# Fitting an antibody Fv to a LuxR-related regulator

The starting design is an antibody Fv, with a heavy chain (HC) and a light chain (LC), and the prediction cannot settle on where it sits on its target. That target is a LuxR C-terminal-related transcriptional regulator from Paenibacillus, possibly just one domain of it. Every structure here comes from a model, and the effects on binding are predicted from those modelled interfaces, not measured.

Target sequence: MTEPIHVLLVSDHDICLNELASFLRIQPDFIIHPANIGKEAKRLLLQEPLSVGVLGFELITPFYAGLEIAMELLAVKPIRLILLTSMDEREAILDAFTIGVLNIVDKASYKDIPNAIWEAHRNQISIHPSAAALLRQEVSRLRQAELQRMLTPSEKLVLDLLIQGYTRKQIAEALNVTLNSVKFHVRGLIKKIGGKSGREAVRRGKSRGYPYS

Starting design: VH: EVQLQESGPSLVKPSQTLSLTCSVTGDSIRIKSWSWIRKFPGNKLEYMGYITKSGKTYYHPSLKSRISITRDTSKNQHYLQLSSVTTEDTATYYCANGTLPYWGEGTLVTVSA VL: DIVLTQSPATLSVTPGDSVSLSCRASQSLPFMFHWYQQKSHESPRLLIKYAYIRASGIPSRFSGSGSGTDFTLSINSVETEDFGMYFCQQTSSDSLTFGGGTKLEIK

Structure prediction before any mutation:
């Protein structure tokens, strides 16, 4: 016999809380500990052997912000949290992951919650499809922003013109600088972006989504 | 991104009802709440209230008897009504989205005889 | 209601200085605490959310810290564009309030 999984279930709506609890109780291995408010949730976290928490809240409303409850619970102890919410707000979803929420499931996909609970209980790293694309896009954006901060203004100008297909001579003319100055900046680009030549640096810049004018 | 524009009268007489409209454009479809905030002379900010997409409202207790916030999701607009105004209601009024709001440009409303 | 008290009311600095702005809450707060900047003739702009997370597009010289009743906004190497008003805000529970503001001015 496997030991039961103790699941904290927190929601701001009594009807949604009861319906979700009834759905989860179909799983014979789950013991569901429902709570309507953060105070009750914290009491249960201290008193019961909770393994996983499922938070059913709207992220952006002042009174029912899932982020507030998540932060309060994580301040008590490091419970594995799954947020069940609408995927309407990109920034709020990203903030949830930043504060330590393990997984986020769109309300329309609530039938995936039992599996998300099992994965969290077993320390299996998983990101539900409803959040995965958003996280992938954000990693790309952060990498691009980091690379852009590393470049000097001159290096950015040179890279932009290289991406547009300008030769080094054309860049020197366009920027009213010497060809040696352009070569110096290309070496700086290669050092920061990588590659063995200006052409390879341009390919790497394009593949990382560097903007050009 | 999200753009917000307040509109309405800049001058209102005491005892009248102040009515303002907020028009939201850009990537607004994903916002679930709409807020009103005002800034008094002397730089004091007051959160007045919000309305959600579902129509749920919150009003600051000091305003609860005089304030109404409504919305028309088909027009991407939300509205502030503040009844029985006095000169103490003179302020710059901002509309905003979300709990961490994107702020409009603000509109100065003067309450004066 | 939760009262947020900002200090100092005015802070005069030279560009390049590092400064800290304080906000004290009348009761202990969770991390639903935020900082805004308002320059003359502009709308407030979100700087720091959830006590320590920079909003999108905010320079790294801005940072937030604190918990409980004491919260701090730090600006490393103030730039001329940073002068203006700074407000703290809390969004905990069923209330949303702002602090009285700190004016950051040159000199």
């Amino acid at each position: 016999m496997t030991e039961p999984i103790h699941v904290l279930l927190v929601s701001d709506h009594d009807i949604c809380l009861n319906e979700l609890a009834s759905f989860l109780r179909i799983q014979p291995d789950f013991i569901i500990h429902p709570a309507n408010i953060g105070k009750e949730a914290k009491r249960l976290l201290l008193q019961e052997p909770l393994s996983v928490g499922v938070l059913g809240f709207e992220l952006i409303t002042p009174f029912y912000a899932g982020l507030e409850i998540a932060m309060e619970l994580l301040a008590v102890k490091p419970i594995r949290l799954i947020l069940l919410t609408s995927m309407d707000e990109r920034e709020a979803i990203l903030d949830a992951f930043t504060i330590g929420v393990l997984n986020i499931v769109d309300k329309a996909s609530y039938k995936d919650i039992p599996n998300a609970i099992w994965e969290a209980h077993r320390n299996q790293i998983s990101i539900h499809p409803s959040a995965a694309a958003l996280l992938r896009q954000e990693v790309s954006r952060l990498r691009q922003a980091e690379l852009q901060r590393m470049l000097t203004p001159s290096e950015k100008l040179v890279l932009d013109l290289l991406i547009q297909g300008y030769t080094r001579k054309q860049i020197a003319e366009a920027l009213n600088v010497t060809l040696n100055s352009v070569k110096f900046h290309v070496r700086g680009l290669i050092k920061k972006i990588g590659g063995k030549s200006g052409r390879e640096a341009v390919r790497r810049g394009k593949s990382r989504g560097y903007p050009y004018s | 991104e999200v753009q917000l524009q307040e509109s309405g009268p800049s001058l209102v007489k005491p005892s009248q009802t102040l009515s303002l409209t907020c028009s939201v454009t850009g990537d607004s479809i994903r916002i679930k709440s709409w807020s009103w905030i005002r800034k008094f002379p002397g730089n004091k900010l007051e959160y007045m209230g919000y309305i959600t997409k579902s129509g749920k409202t919150y009003y600051h207790p000091s305003l609860k008897s005089r304030i109404s916030i409504t919305r028309d999701t088909s027009k991407n607009q939300h509205y502030l009504q503040l009844s029985s105004v006095t000169t103490e209601d003179t302020a710059t009024y901002y509309c905003a989205n979300g709990t961490l709001p994107y702020w409009g440009e603000g509109t100065l409303v003067t309450v004066s005889a | 209601d939760i009262v947020l008290t900002q200090s100092p009311a005015t802070l005069s600095v030279t560009p390049g200085d590092s400064v800290s702005l304080s906000c004290r809450a009348s009761q202990s707060l969770p991390f639903m605490f935020h900082w805004y900047q308002q320059k003359s003739h502009e709308s407030p702009r979100l700087l720091i959310k959830y006590a320590y997370i920079r909003a999108s597009g905010i320079p790294s010289r801005f940072s937030g810290s604190g918990s409980g009743t004491d919260f701090t906004l730090s600006i490393n190497s103030v730039e001329t564009e940073d002068f203006g008003m700074y407000f703290c805000q809390q969004t905990s529970s069923d209330s949303l309030t702002f602090g009285g503001g700190t004016k950051l001015e040159i000199k």

Residues are numbered sequentially along each chain, not by an antibody scheme. Those marked HC or LC belong to the binder, and all others to the target.

## CDR-H2 and the other binding loops

What happens when HC tyrosine 50 goes to asparagine and HC lysine 56 to tryptophan? The design scores below the start. These CDR-H2 edits remove one aromatic ring and add another, but the binder's placement stays uncertain, so there are no reliable contacts to explain the drop.

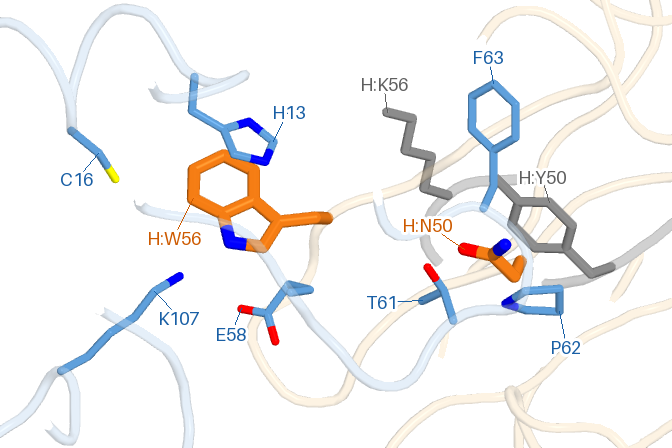
HC tyrosine 50 to asparagine and lysine 56 to tryptophan, with target residues including Thr61, Pro62 and Phe63; in all close-ups the old side chain is gray, the new one orange and the target blue. In every panel, a dashed line is a polar contact in that particular model; the description keeps to bonds found in a majority of the models.

How about HC threonine 52 to phenylalanine in CDR-H2, with LC tyrosine 50 to histidine and LC isoleucine 53 to arginine in CDR-L2? Predicted affinity is lower than at the start. CDR-L2 becomes more polar and CDR-H2 greasier, but without a dependable pose neither change can be tied to a partner on the target.

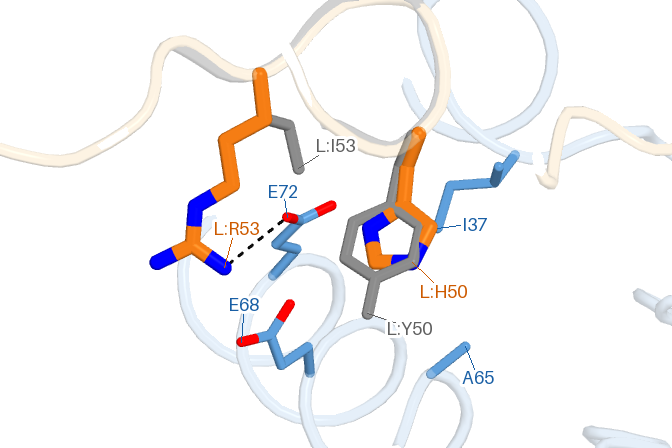
LC tyrosine 50 to histidine and isoleucine 53 to arginine, with the old binder laid onto the new pose and target Ile37, Ala65, Glu68 and Glu72 drawn.

What comes of HC tyrosine 50 to phenylalanine, HC lysine 56 to tryptophan and, in CDR-H3, HC threonine 99 to leucine? This design comes out behind the start in the prediction. All three edits shed polar groups, yet the added hydrophobic surface finds no well-defined place to dock.

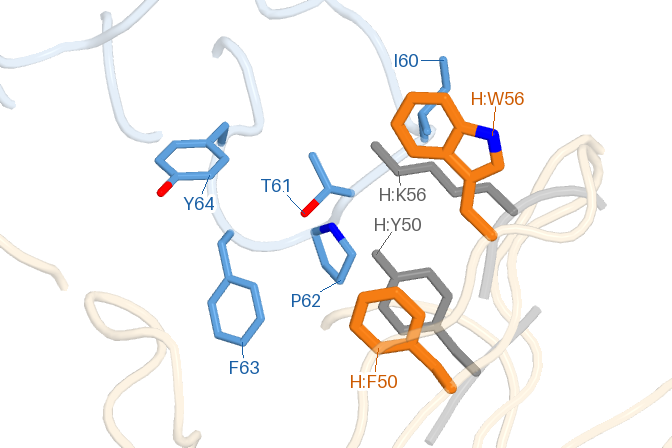
HC tyrosine 50 to phenylalanine and lysine 56 to tryptophan, with the target stretch from Ile60 to Tyr64.

What does LC serine 92 to tyrosine do on its own? It is predicted to be harmful. CDR-L3 keeps a hydroxyl and gains a large ring, but the pose is still too uncertain to say why that costs anything.

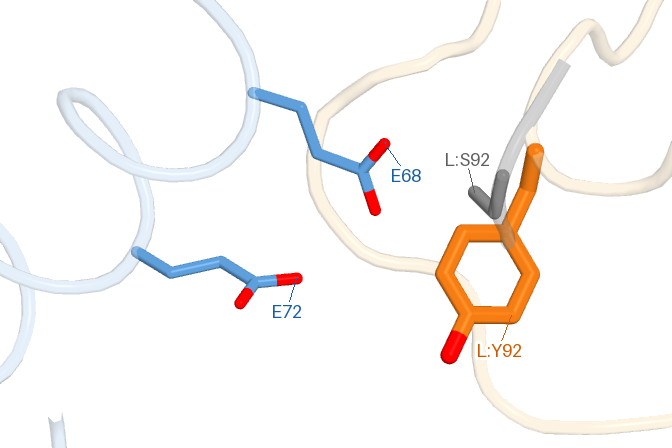
LC serine 92 to tyrosine, with target Glu68 and Glu72.

And HC lysine 32 to proline, in CDR-H1? This too scores below the start. Proline removes a positive charge and restricts the backbone, and the unresolved placement gives no clue as to which matters.

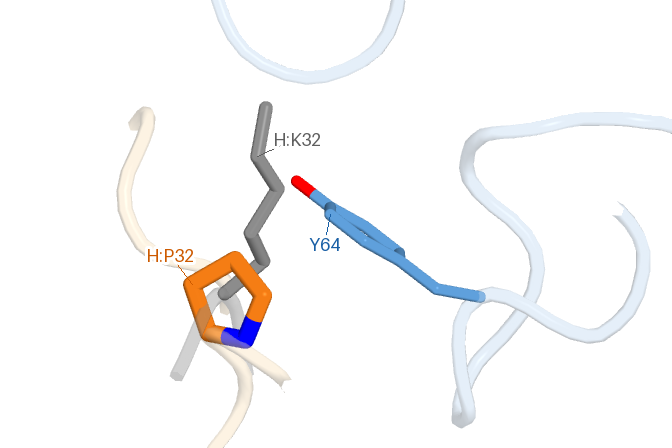
HC lysine 32 to proline, with the old binder laid onto the new pose and target Tyr64 drawn.

## CDR-L3 and CDR-L1

How does the Fv fare with LC threonine 91 to glutamine and LC serine 93 to arginine? It comes out ahead of the start in the prediction and becomes the best design so far. There is now a pose to read: LC Gln91 rests against Phe63 in a target loop, while LC Arg93 grazes Thr61, Glu68 and Ile69. Longer side chains may give CDR-L3 the reach it lacked, and arginine plausibly suits the acidic surroundings, though no salt bridge appears. Both edits carry forward and share the credit.

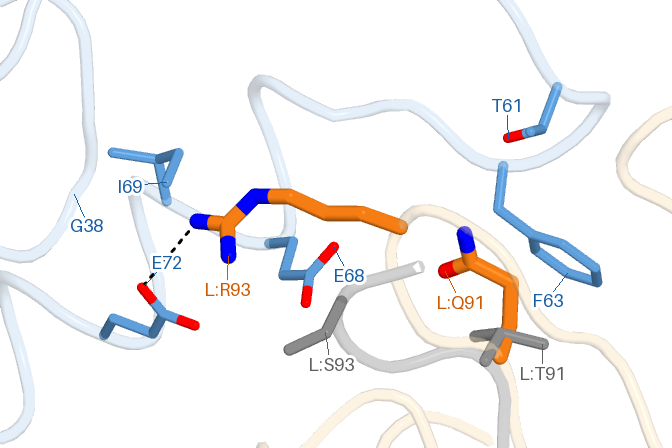
LC serine 93 to arginine and threonine 91 to glutamine, with target residues including Thr61, Phe63, Glu68 and Ile69.

What if HC tryptophan 34 goes to isoleucine, LC proline 30 to serine and LC phenylalanine 31 to tyrosine? Predicted affinity is higher, and all three edits join the best design so far. LC Pro30 lay against Glu68 and Glu72 on a target helix. Serine stays against Glu68 and hydrogen-bonds to it, which proline cannot do. LC Tyr31 keeps the old ring's contact with Met71 but loses Ala75.

HC residue 34 in CDR-H1 has no lasting target contact in either form, while HC Lys53 gains packing and a salt bridge with Asp88. The new polar contacts are a reasonable explanation, but no edit is tested alone.

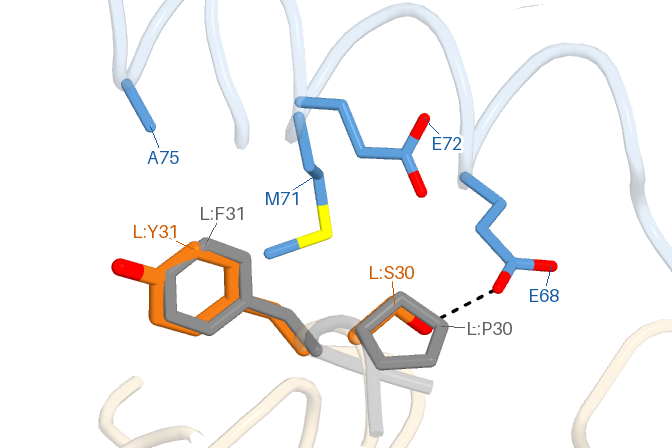
LC phenylalanine 31 to tyrosine and proline 30 to serine, with target Glu68, Met71, Glu72 and Ala75.

## The heavy chain and the Ile60 to Tyr64 loop

What is the effect of HC glycine 98 to leucine, in CDR-H3? The design scores about level with the best so far and is not kept. Glycine only skimmed Tyr64 and Glu89, whereas leucine leans on Ile60. HC Tyr58 also meets Phe63, and LC Ser30 meets Glu72. There seems to be room for a hydrophobic side chain here, but little reward for it.

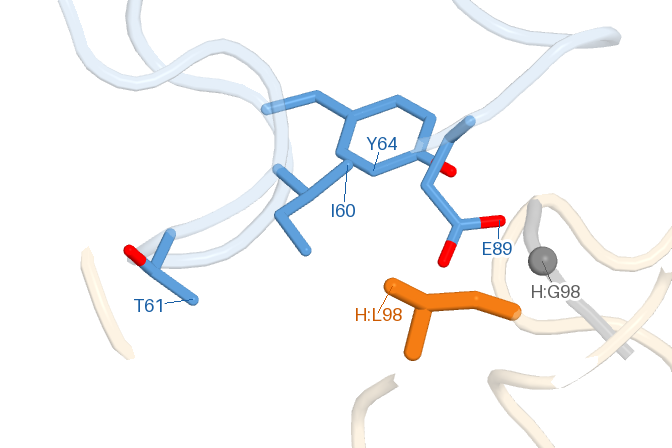
HC glycine 98 to leucine, with target Ile60, Thr61, Tyr64 and Glu89.

Does HC glycine 98 to isoleucine behave differently? It is predicted to be harmless, with no gain to carry forward. Isoleucine also reaches Ile60 and makes a backbone hydrogen bond to Tyr64. HC Tyr58 picks up Phe63 and LC Gln91 picks up Tyr64, but HC Tyr50 loses Pro62, so gains and losses may cancel.

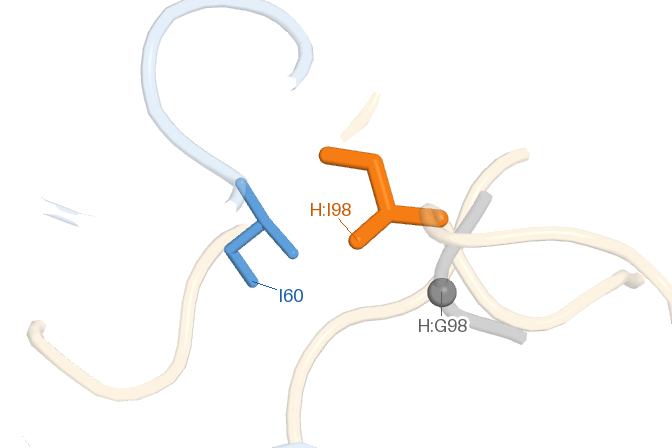
HC glycine 98 to isoleucine, with the old binder laid onto the new pose and target Ile60 drawn.

What about HC serine 33 to arginine, HC tyrosine 102 to arginine and LC tyrosine 31 to glycine? Predicted affinity is essentially unchanged, so the best design so far stands. In CDR-H1, HC Ser33 hydrogen-bonded to Glu89. Arginine forms a salt bridge there, lies along Ile60 and hydrogen-bonds to the backbone of Ile60 and Pro62.

Against that, LC Gly31 has no ring to cover Met71, and HC Arg102 in CDR-H3 loses the tyrosine's faint contact with Glu91. HC Lys53 also lets go of Asp88. A well-connected arginine may be offsetting losses elsewhere.

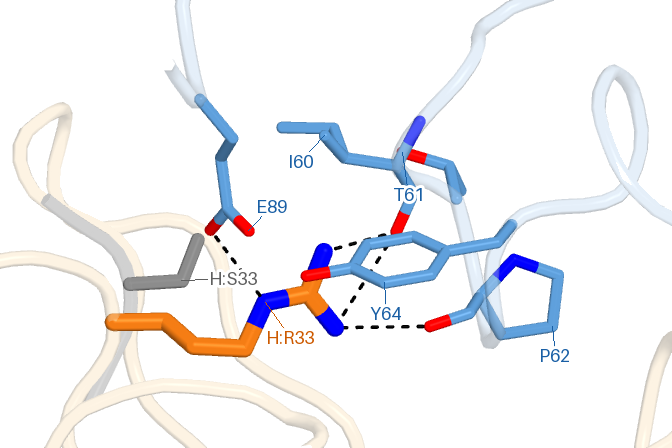
HC serine 33 to arginine, with target Ile60, Thr61, Pro62, Tyr64 and Glu89.

Where do HC serine 33 to glutamate, HC tyrosine 50 to phenylalanine and LC tyrosine 52 to tryptophan leave things? The design ties roughly with the best so far in the prediction and is set aside. HC Glu33 gives up the hydrogen bond to Glu89 and only brushes Ile60, Thr61 and Pro62. HC Phe50 loses Thr61 but keeps Pro62 and Phe63, suggesting that the ring matters more than the hydroxyl. In CDR-L2, LC Trp52 just reaches Thr98, where tyrosine had no stable contact.

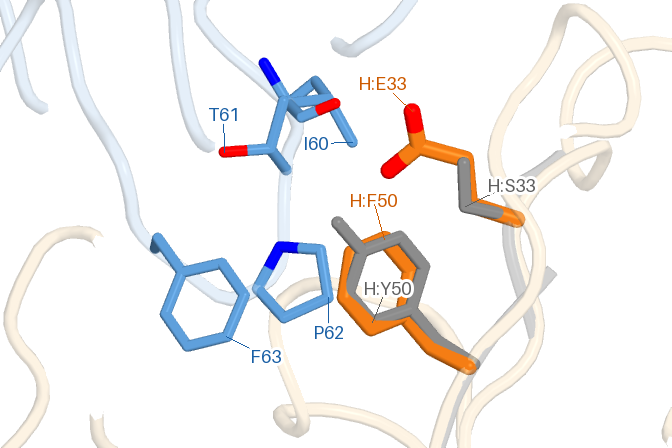
HC tyrosine 50 to phenylalanine and serine 33 to glutamate, with the old binder laid onto the new pose and target Ile60 to Phe63 drawn.

## The light chain and the target's helices

What do LC isoleucine 53 to leucine and LC serine 92 to arginine bring? The pair is predicted to be neutral and is not adopted. Leucine sits against Thr98 as isoleucine did, preserving a nonpolar contact with that helix. Serine lightly met Phe63 and Glu68, and arginine only skims Glu68. Being near an acid does not guarantee a salt bridge.

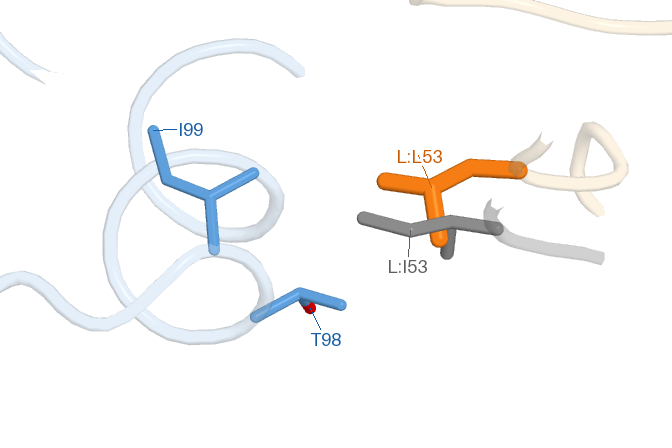
LC isoleucine 53 to leucine, with target Thr98 and Ile99.

How do HC threonine 99 to asparagine, LC serine 30 to threonine and LC tyrosine 31 to phenylalanine play out? They come out behind the best design so far in the prediction. HC Asn99 still lies against Tyr64, and LC Phe31 against Met71. LC Thr30 keeps the hydrogen bond to Glu68 and adds contact with Glu72. With so much preserved, the contacts do not explain the loss.

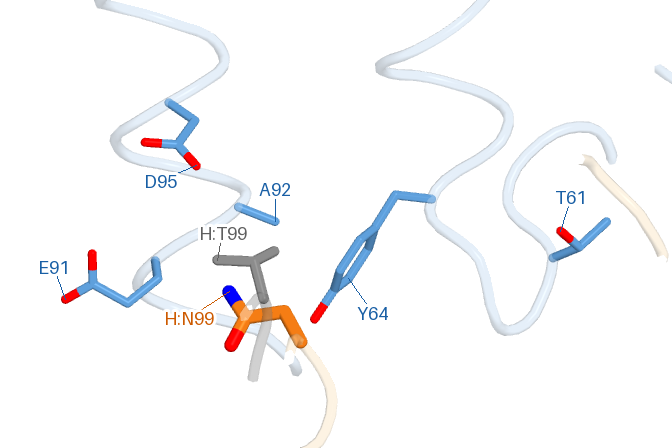
HC threonine 99 to asparagine, with target residues including Thr61, Tyr64 and Asp95.

What happens with LC isoleucine 53 to glutamine alone? The design scores far below the best so far. Isoleucine sat snugly against Thr98, but glutamine makes only glancing contact with Asp95, Thr98 and Ile99. HC Lys53 loses its salt bridge to Asp88 and HC Thr99 loses Tyr64, despite new contacts from HC Tyr58 and LC Met32. Since leucine was tolerated, the likely reading is that this spot needs a nonpolar side chain, and that a polar amide unsettles the wider interface.

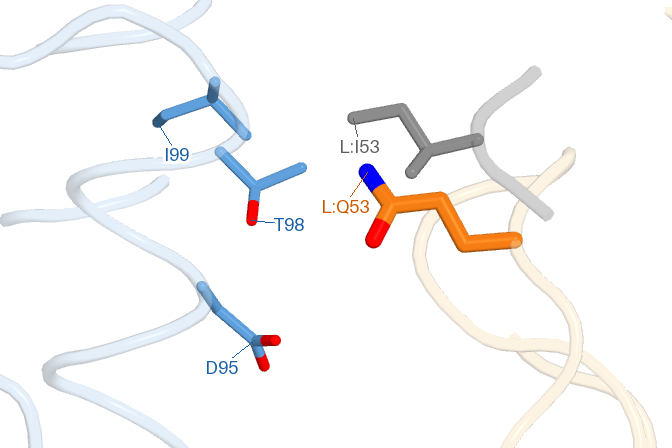
LC isoleucine 53 to glutamine, with target Asp95, Thr98 and Ile99.

And LC leucine 29 to valine, in CDR-L1? The edit is predicted to be helpful and gives a new best design so far. Leucine had no persistent target contact and valine hardly reaches Glu68, so the effect is probably indirect. Next door, LC Ser30 moves its hydrogen bond from Glu68 to Glu72 and packs there too. LC Tyr52 gains Met71, while HC Lys53 loses its packing against Asp88. The smaller side chain may let the loop settle differently along the helix.

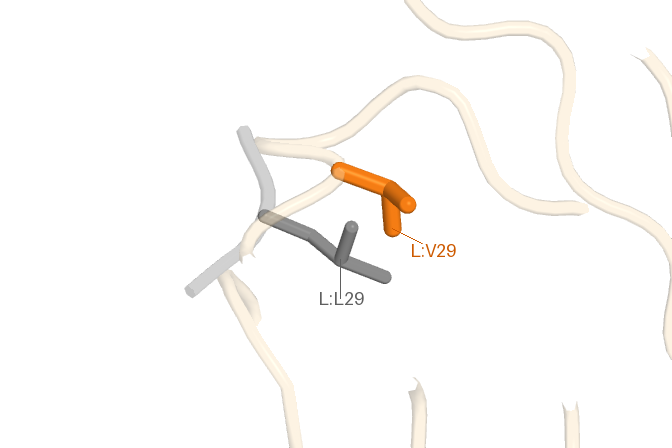
LC leucine 29 to valine, with no target residue close enough to be drawn.

## The CDR3 loops

What follows from HC threonine 99 to arginine, LC glutamine 91 to serine and LC aspartate 94 to asparagine? Predicted affinity is lower than for the best design so far. In that design LC Gln91 hydrogen-bonds to the backbone of Pro62, whereas the shorter serine only grazes Phe63. HC Arg99 keeps threonine's contact with Tyr64 and makes its own bond to the Pro62 backbone, and LC Asn94 presses closer to Phe63 than aspartate did. Losing the glutamine may outweigh those gains, but the edits cannot be separated.

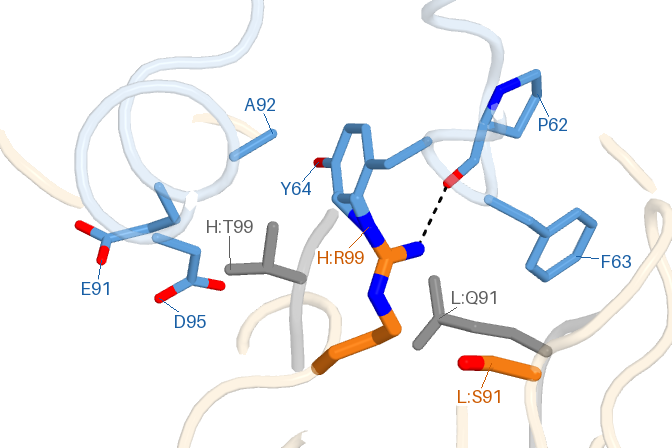
HC threonine 99 to arginine and LC glutamine 91 to serine, with target residues including Pro62, Phe63 and Tyr64.

What about HC glycine 98 to aspartate? It scores below the best design so far. Glycine here just brushed Thr61, while aspartate puts a negative charge close to Glu89. Leucine and isoleucine were tolerated in an earlier design, so charge repulsion is a likelier cause than size.

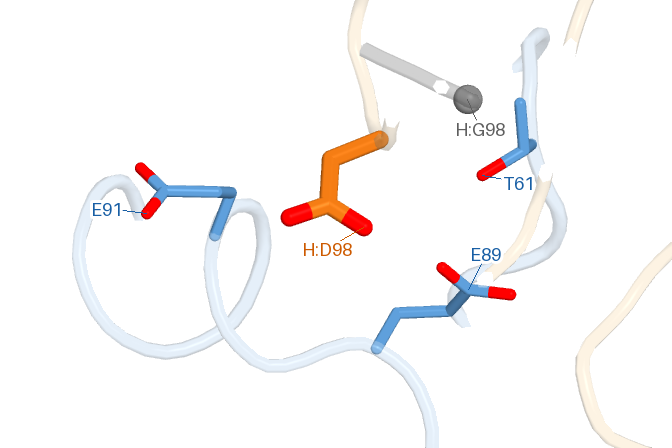
HC glycine 98 to aspartate, with target Thr61, Glu89 and Glu91.

## What this target wants

The best design overall carries HC tryptophan 34 to isoleucine and five LC edits: leucine 29 to valine, proline 30 to serine, phenylalanine 31 to tyrosine, threonine 91 to glutamine and serine 93 to arginine. It scores far above the start, though its predicted interface is only moderately confident.

Final design: VH: EVQLQESGPSLVKPSQTLSLTCSVTGDSIRIKSISWIRKFPGNKLEYMGYITKSGKTYYHPSLKSRISITRDTSKNQHYLQLSSVTTEDTATYYCANGTLPYWGEGTLVTVSA VL: DIVLTQSPATLSVTPGDSVSLSCRASQSVSYMFHWYQQKSHESPRLLIKYAYIRASGIPSRFSGSGSGTDFTLSINSVETEDFGMYFCQQQSRDSLTFGGGTKLEIK

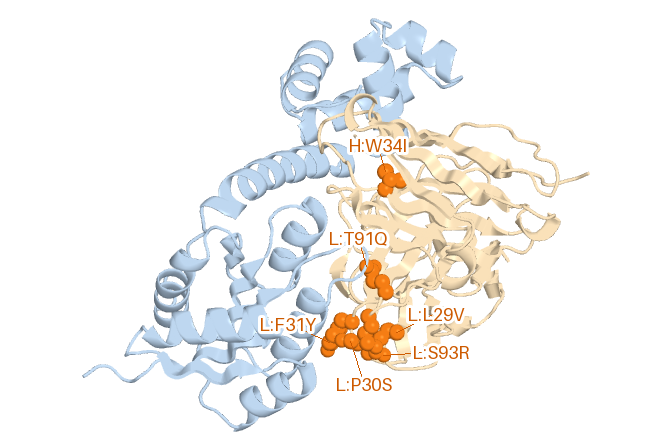
The whole final complex, with the target pale blue, the binder pale orange and side chains that differ from the start as orange spheres.

The predictions favor an interface carried mostly by the light chain, across three patches. At the Thr61 to Tyr64 loop, rings and aliphatic groups supply the packing: HC Tyr47, HC Tyr50 and LC Leu96 meet Pro62, and HC Thr99 meets Tyr64. LC Gln91 offers a donor long enough to reach the Pro62 backbone.

Along the Leu67 to Ala75 helix, the favored arrangement pairs small hydroxyls with the acids, LC Ser30 with Glu72 and LC Ser92 with Glu68. Tyrosines at LC 31, 50 and 52 surround Met71, LC Met32 covers Leu67, and the compact LC Val29 appears to help indirectly.

At the Asp95 to Ile99 helix, the predictions favor a branched nonpolar residue at LC 53 against Thr98 and Ile99. Asp95 takes a salt bridge from LC Lys49 and a hydrogen bond from LC Tyr50, while LC Ser56 hydrogen-bonds to Arg141 on another helix.

The clearest things to avoid are a polar replacement such as glutamine at LC 53 and a negative charge at HC 98, beside Glu89. Hydrophobic bulk at HC 98 is tolerated, but its extra contacts bring no predicted gain.